# Reading the interface of a minibinder for a YqcC-like protein

The target is a YqcC-like domain-containing protein from Gammaproteobacteria, or possibly one domain of it. Its binding site combines helical surfaces with two loops that offer both nonpolar side chains and exposed backbone.

Target sequence: MRDSAALAAALQELEGELRQWGLWSLEPPSAAQLASEAPFCADTLAFEQWLQWVFIPQVNQLLATGASLPGPCALRPMGEQAFVHLGRRQTGLLAVLARIDRHASTLVD

Starting minibinder, 79 residues: SLSPEERIRELARLGRATPEQYLIGFRPAFERLLRRARAKGPERAEEIRREREAVGRDPEREAAALYRLVRQLAAIARQ

The two are predicted to dock like this:
């Protein structure tokens, strides 16, 4: 199985998990929010907003062009903080983030 | 072109940095937001600062904890 196909599938799974728990939004963040220089846009976006509006589109674009990823991902640790309020329901989200972290590490130049 | 520090901050913003590189991005954001939060809610801002000082030295756990604290400071600063 190609690692890029596995990452693309994990991104689709992430979207599914976010939708399942009501974390997928229809209204985009403002341009000012998206311009944050803080990691994960942590001062302007919820983690799920960053995943939906920044991370997923950026990685999908890289995969569509055949580009390698610029560095490893460490999404699982951030998700552990962001999704603590979901209790056991966070389990699927964290598992998908861990798979994304793992697959992304094999695509880094 | 971006300096090495600027590149690390951009990678951290995109979630593609090592835990150590995340700390480079979080620390300036934390300090900036702490100053703004003190103007709005000084008691809660100082509680968050004390929580920051109590964070351990494992880079992965430190980056994750600082993510939460930065968000809390940002909420105060927006009041």

One target loop includes P39, F40, A42 and D43. The other runs through P70 to A74 and leads into a helix bearing P77, M78 and Q81. All structures and binding outcomes here are computed predictions, and none comes from an assay. Each step mutates the running best and is compared with it.

## Step 1

Q: How does the starting design respond to R16→L, R38→E and A54→G?

A: Predicted affinity rises sharply, and this becomes the running best. In the binder's loop, L16 keeps arginine's packing on target P70 and G71 and trades C73 for V59 as the pose shifts. Leucine plausibly suits this nonpolar patch better than a charged residue. The other mutations make no steady contact, though they may contribute.

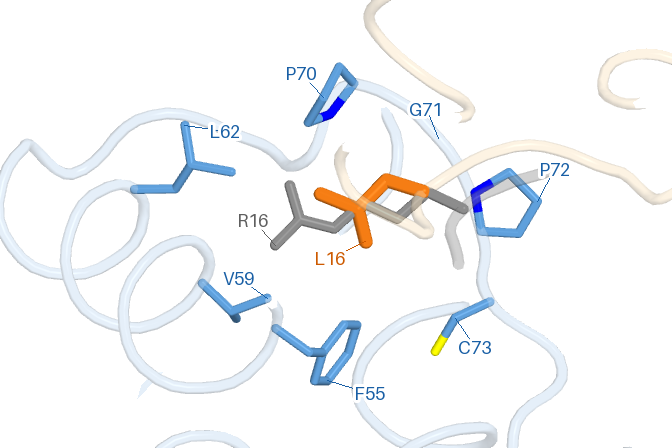
R16→L near target V59, P70 and G71, with the old side chain gray, the new one orange and target residues blue. Dashes in these pictures mark polar contacts in a single prediction; the text counts only contacts that most of the models share.

## Step 2

Q: What follows from F30→M, A63→V and L73→P?

A: The variant scores below the running best and is dropped. The pose shifts, with binder M30 still against target P39 and position 63 moving from target P77 to M78. Binder P73 loses leucine's faint contact with target A38 and P39, and proline may also distort helix 4.

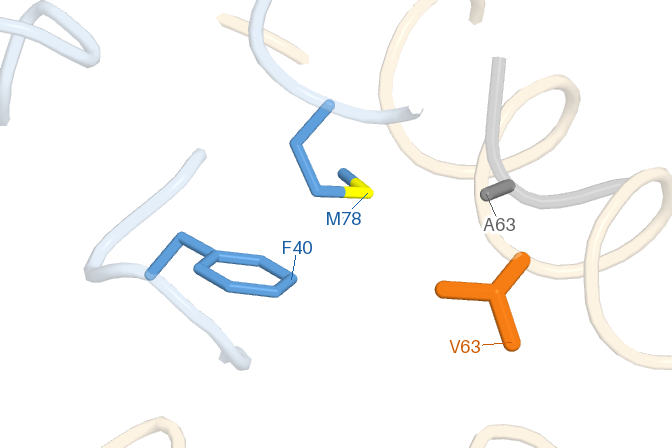
A63→V near target F40 and M78, with the old binder laid onto the new pose.

## Step 3

Q: How do L14→K, Y22→L and Y67→T fare?

A: Predicted affinity falls steeply, so none is kept. Binder K14 adds a hydrogen bond to target Q58, but L22 loses target F40. On helix 4, T67 reaches only target P77, whereas tyrosine spans F40, F47, M78, Q81 and A82. Losing that broad aromatic cover is a likely cost.

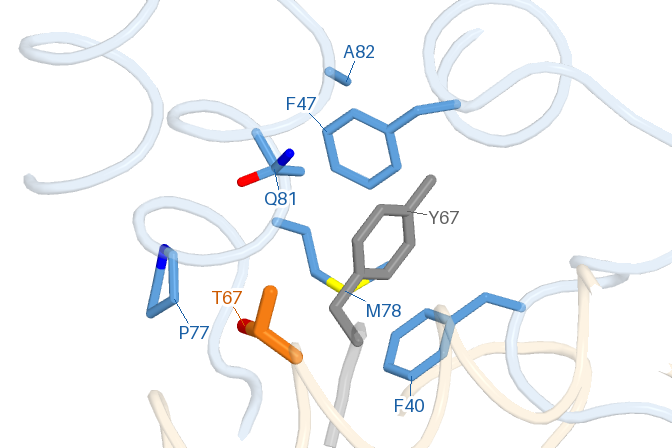
Y67→T among target F40, F47, P77, M78 and Q81.

## Step 4

Q: What do A17→F, A64→K and Q79→E do?

A: They score far below the running best and are discarded. Binder K64 gains a salt bridge to target E80, F17 keeps the backbone hydrogen bond to target P72, and E79 has no steady partner. Packing on target V59, P39 and F40 thins elsewhere, perhaps because the binder's loop accommodates a bulky ring poorly.

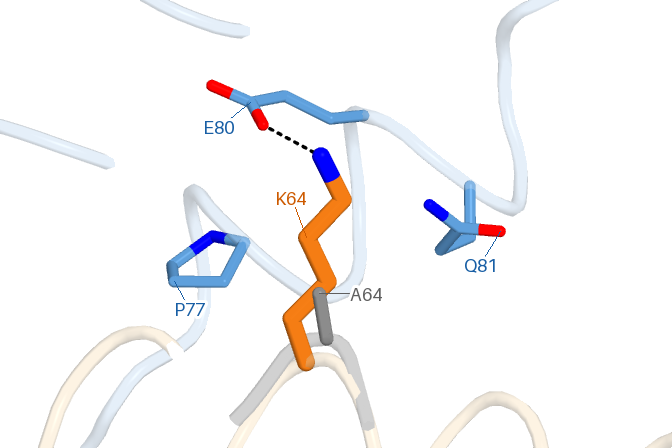
A64→K beside target P77, E80 and Q81.

## Step 5

Q: What is the effect of A64→S with R68→L?

A: Predicted affinity falls a long way, and the running best stands. Both new helix 4 residues meet target Q81, with serine adding a hydrogen bond, while binder L16 loses target V59 and binder A77 loses target D43. Serine's weaker helix preference may offset its new bond.

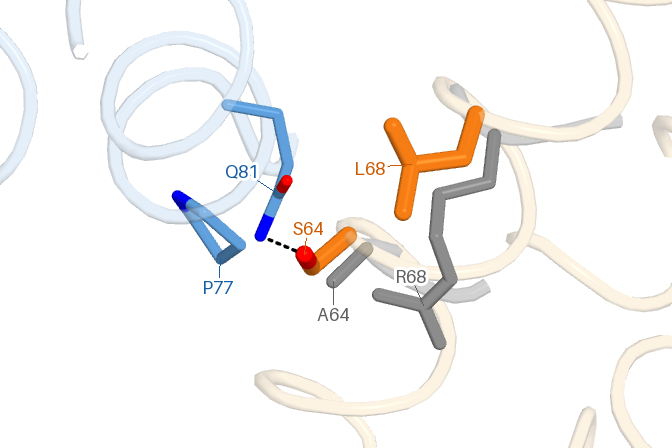
A64→S and R68→L near target P77 and Q81.

## Step 6

Q: Where do L16→R and F30→M leave the design?

A: It scores far below the running best and is set aside. No reliable pose emerges to compare with binder L16 on target V59, P70 and G71, or binder F30 on target P39. M30 still allows a pose in step 2, so suspicion leans toward the restored arginine.

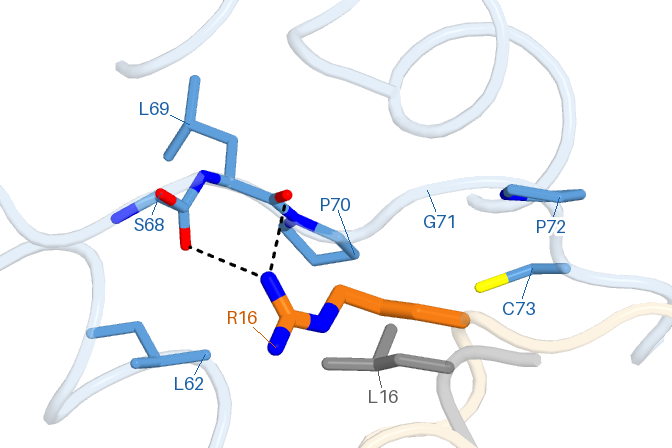
L16→R near target L69, P70, G71 and P72.

## Step 7

Q: What happens with Q21→E, Y22→R and A39→E?

A: Predicted affinity rises greatly, and all three are carried forward. On helix 2, R22 gives up target P39, keeps F40 and hydrogen-bonds to the backbone of C73 and A74. The pose shifts, pairing the backbones of binder A12 and target F40. These bonds may help, but their effect cannot be separated from that of the glutamates, which lack steady contacts.

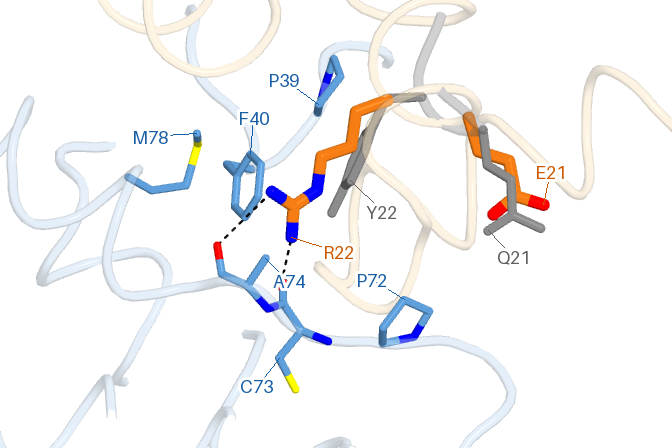
Y22→R and Q21→E with target F40, C73 and A74.

## Step 8

Q: How does the pair R22→Y and Q72→E compare?

A: It scores above the running best and replaces it. Binder Y22 packs against target F40, A74 and M78 while bonding to the A74 backbone, apparently using both ring and hydroxyl. Binder E72 has no steady partner. This design differs from that of step 1 only by three glutamates, so together they matter in a way direct contacts do not explain.

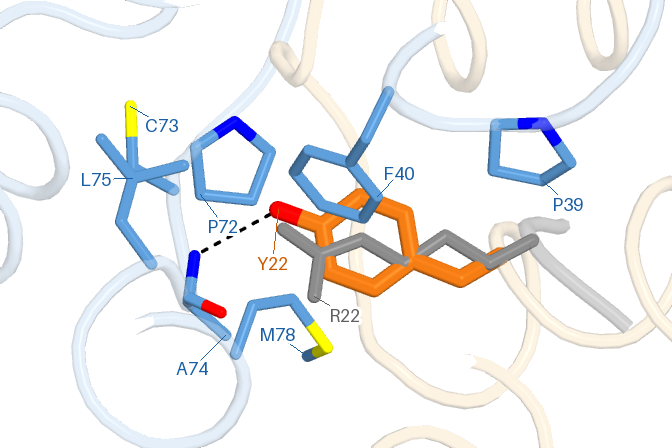
R22→Y among target F40, A74 and M78.

## Step 9

Q: What comes of R7→V, A17→V and F26→Y?

A: A large fall in predicted affinity rules them out. The pose shifts, binder V17 loses the backbone bond to target P72, and V7 loses a faint contact with target P70. Binder Y26 only grazes target P39 and F40, where phenylalanine packs. Branching in the loop or a hydroxyl at that nonpolar patch could be responsible.

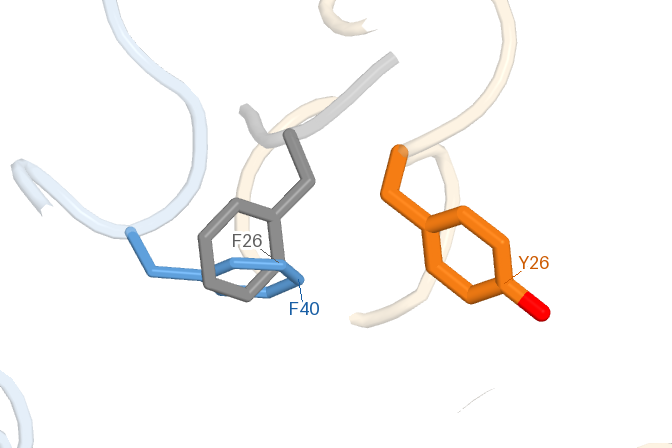
F26→Y near target F40, with the old binder laid onto the new pose.

## Step 10

Q: How do L16→F, R35→E and R44→L score?

A: About level with the running best, which stays. Binder F16 extends beyond target P70 and G71 to F55, Q58, V59, L69 and C73, while the other mutations remain off the interface. Binder R13 loses its bonds to target L34 and W50, possibly cancelling the extra packing.

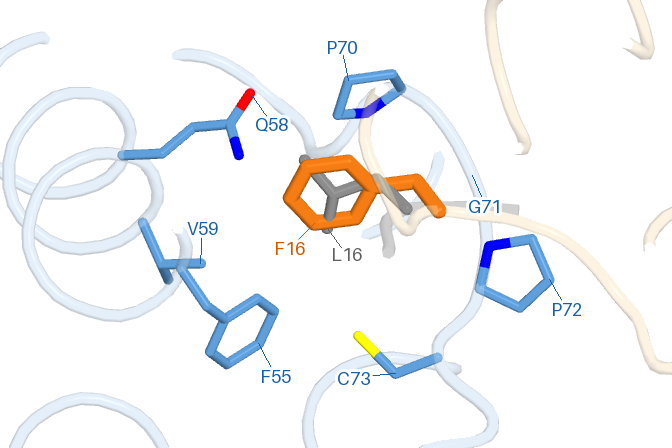
L16→F among target F55, Q58, V59 and P70.

## Step 11

Q: What results from R13→Y, A29→S and R32→Q?

A: Predicted affinity falls heavily, and the mutations are dropped. On helix 1, Y13 keeps its backbone bond to target W50 and meets V54, but loses arginine's bond to the target L34 backbone. Binder S29 bonds to the target E37 backbone, and Q32 stays marginal. The new contacts seem not to replace what the arginines supply.

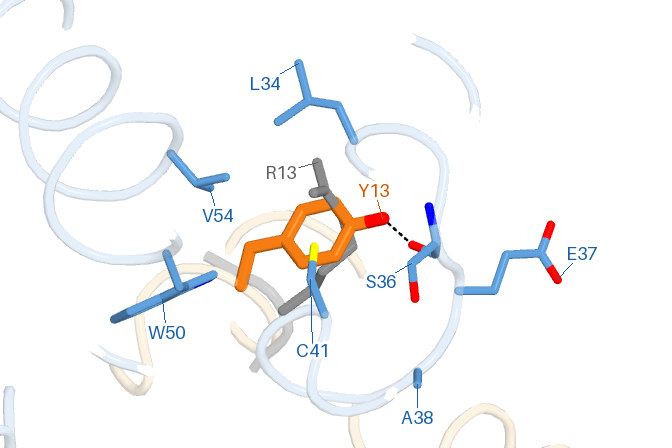
R13→Y near target L34, W50 and V54.

## Step 12

Q: What do Y22→L, A63→L and A64→K bring?

A: Predicted affinity is essentially unchanged, and the running best remains. Binder L22 holds target F40 but loses A74 and M78. Binder L63 now packs against that methionine, and K64 forms a salt bridge with target E80, so helix 4 may compensate for the missing ring.

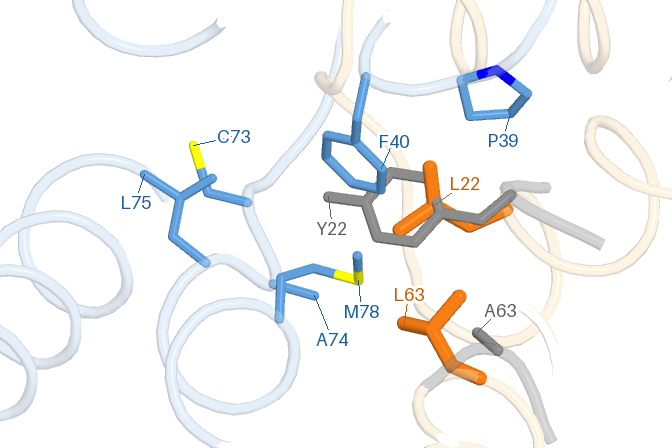
Y22→L and A63→L near target F40, A74 and M78.

## Step 13

Q: How does the design take A17→I and R78→K?

A: It scores far below the running best, and neither is kept. Binder I17 retains the backbone bond to target P72, but neighbouring L16 loses target G71. Binder K78 only brushes target D43, losing arginine's bond to its backbone. Either loop crowding or that missing bond could explain the fall.

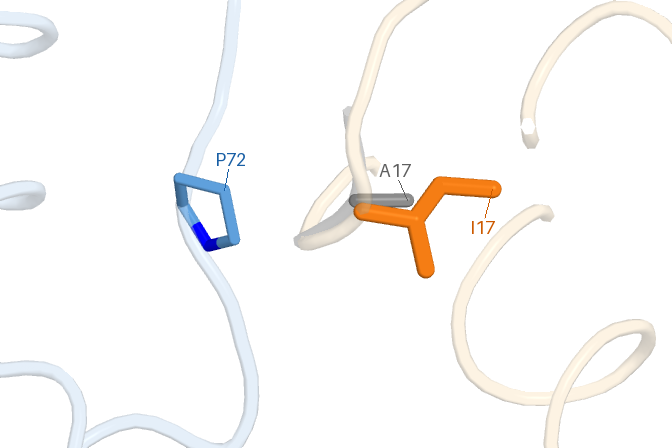
A17→I beside target P72.

## Step 14

Q: What is the outcome of F26→H, A29→T and Y67→F?

A: Predicted affinity falls sharply, leaving the running best in place. Binder H26 bonds to the target E37 backbone but loses F40, while T29 stays peripheral. Binder F67 trades target A42 for A82, and Y22 lets go of target A74. Both the more polar ring at 26 and the missing hydroxyl at 67 are plausible costs.

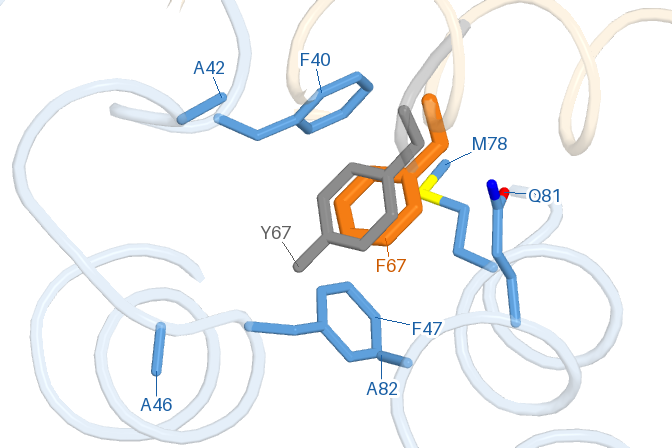
Y67→F among target F40, A42, F47, M78 and A82.

## Step 15

Q: How do L11→Q, R68→E and R71→L compare?

A: They score far below the running best and are not retained. Binder Q11 gains a bond to the target P70 backbone. On helix 4, however, E68 and L71 lose the arginines' hydrogen bonds to target Q81 and the L45 backbone. Packing persists, suggesting that it cannot replace these donors.

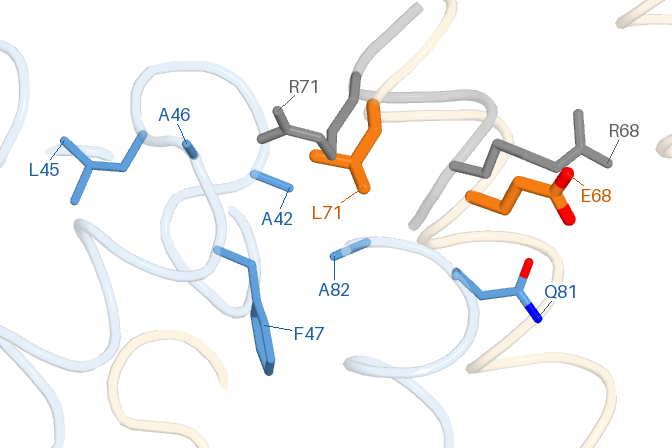
R71→L and R68→E near target A42, L45 and Q81.

## Step 16

Q: What follows from P19→V, Y22→V and A64→L?

A: Predicted affinity falls steeply, and the variant is discarded. Both binder valines lose target A74, and V22 also leaves target F40 and M78 for P39. Binder L64 keeps target Q81 but not P77. Valine is probably too short to fill the tyrosine's place.

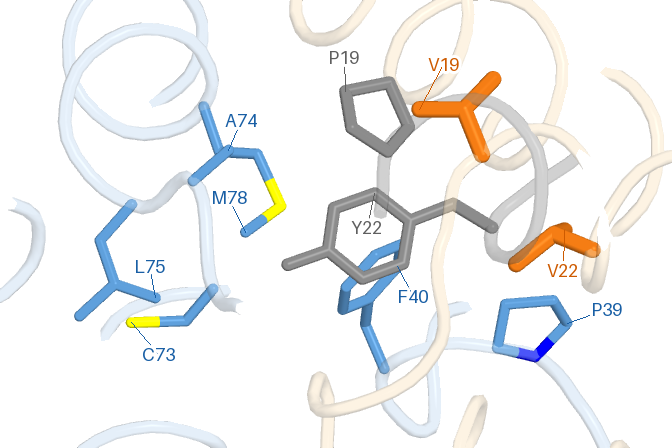
Y22→V and P19→V near target P39, F40, A74 and M78.

## Step 17

Q: Where does A64→L with R68→P land?

A: Roughly even with the running best, which is retained. Binder L64 adds target M78 to P77 and Q81, while P68 loses the hydrogen bond to target Q81. The added packing may compensate, though the contacts do not explain why a proline is tolerated within helix 4.

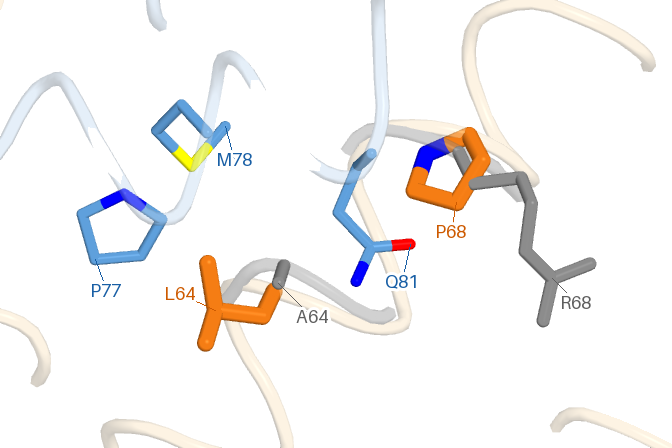
A64→L and R68→P beside target P77, M78 and Q81.

## Step 18

Q: What happens with E10→L, E21→Q and R61→E?

A: Predicted affinity holds about steady, and the running best stays. None of these binder positions has a steady target contact before or after, which fits the outcome.

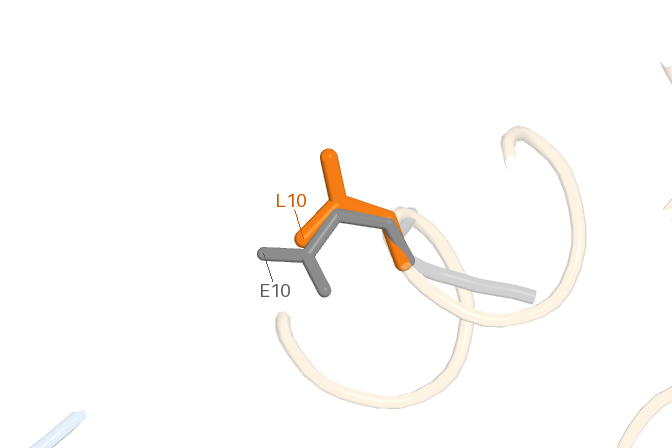
E10→L, with no target residue close enough to be drawn.

## Step 19

Q: How do A12→L, F26→Q and R71→K fare?

A: The set scores far below the running best and is dropped. Binder L12 and K71 add bonds to the target backbone at F40 and A42. But binder Q26 loses the ring's packing on target P39 and F40, and binder A17 and T18 release target P72. These losses appear to outweigh the new bonds.

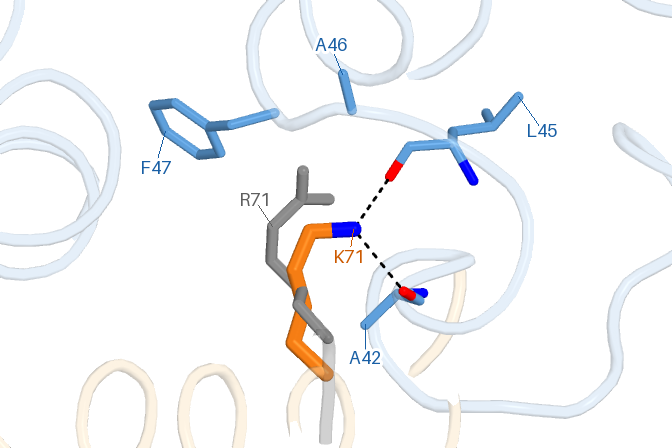
R71→K near target A42 and L45.

## What this target wants

The overall best is the design from step 8, with predicted affinity far above the start. It carries R16→L, Q21→E, R38→E, A39→E, A54→G and Q72→E.

Final sequence: SLSPEERIRELARLGLATPEEYLIGFRPAFERLLRRAEEKGPERAEEIRREREGVGRDPEREAAALYRLVRELAAIARQ

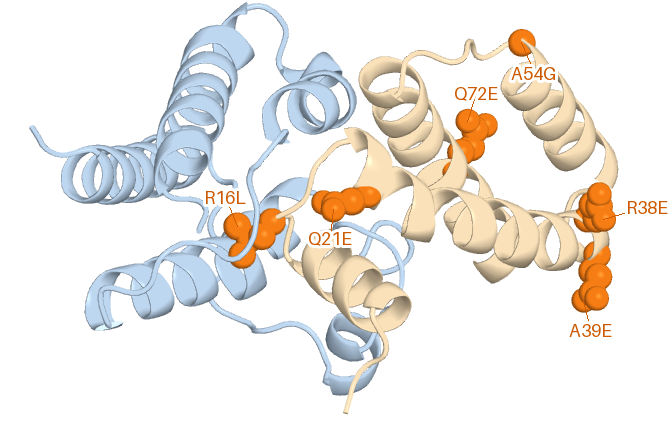
The final complex, with the target pale blue, the binder pale orange and side chains that differ from the start as orange spheres.

Because mutations come in groups, preferences at single positions are inferences. The predictions favor aromatic packing around target F40, supplied by binder Y22, F26 and Y67. Every variant replacing F26 or Y67 scores far lower, whereas leucine at 22 is tolerated alongside L63 and K64.

Against target P70 to P72, they favor a hydrophobic binder residue at 16, leucine or phenylalanine, and a small alanine at 17, whose backbone makes the bond. They also favor binder arginines at 13, 71 and 78, which donate hydrogen bonds to the target backbone at L34, L45 and D43. The added glutamates at binder positions 21, 39 and 72 are favored as a group despite having no steady contacts.

The predictions argue against arginine at binder position 16, bulky or branched residues at 17, and polar substitutions at 26. They also discourage gaining a hydrogen bond or salt bridge at the expense of nonpolar packing around target F40.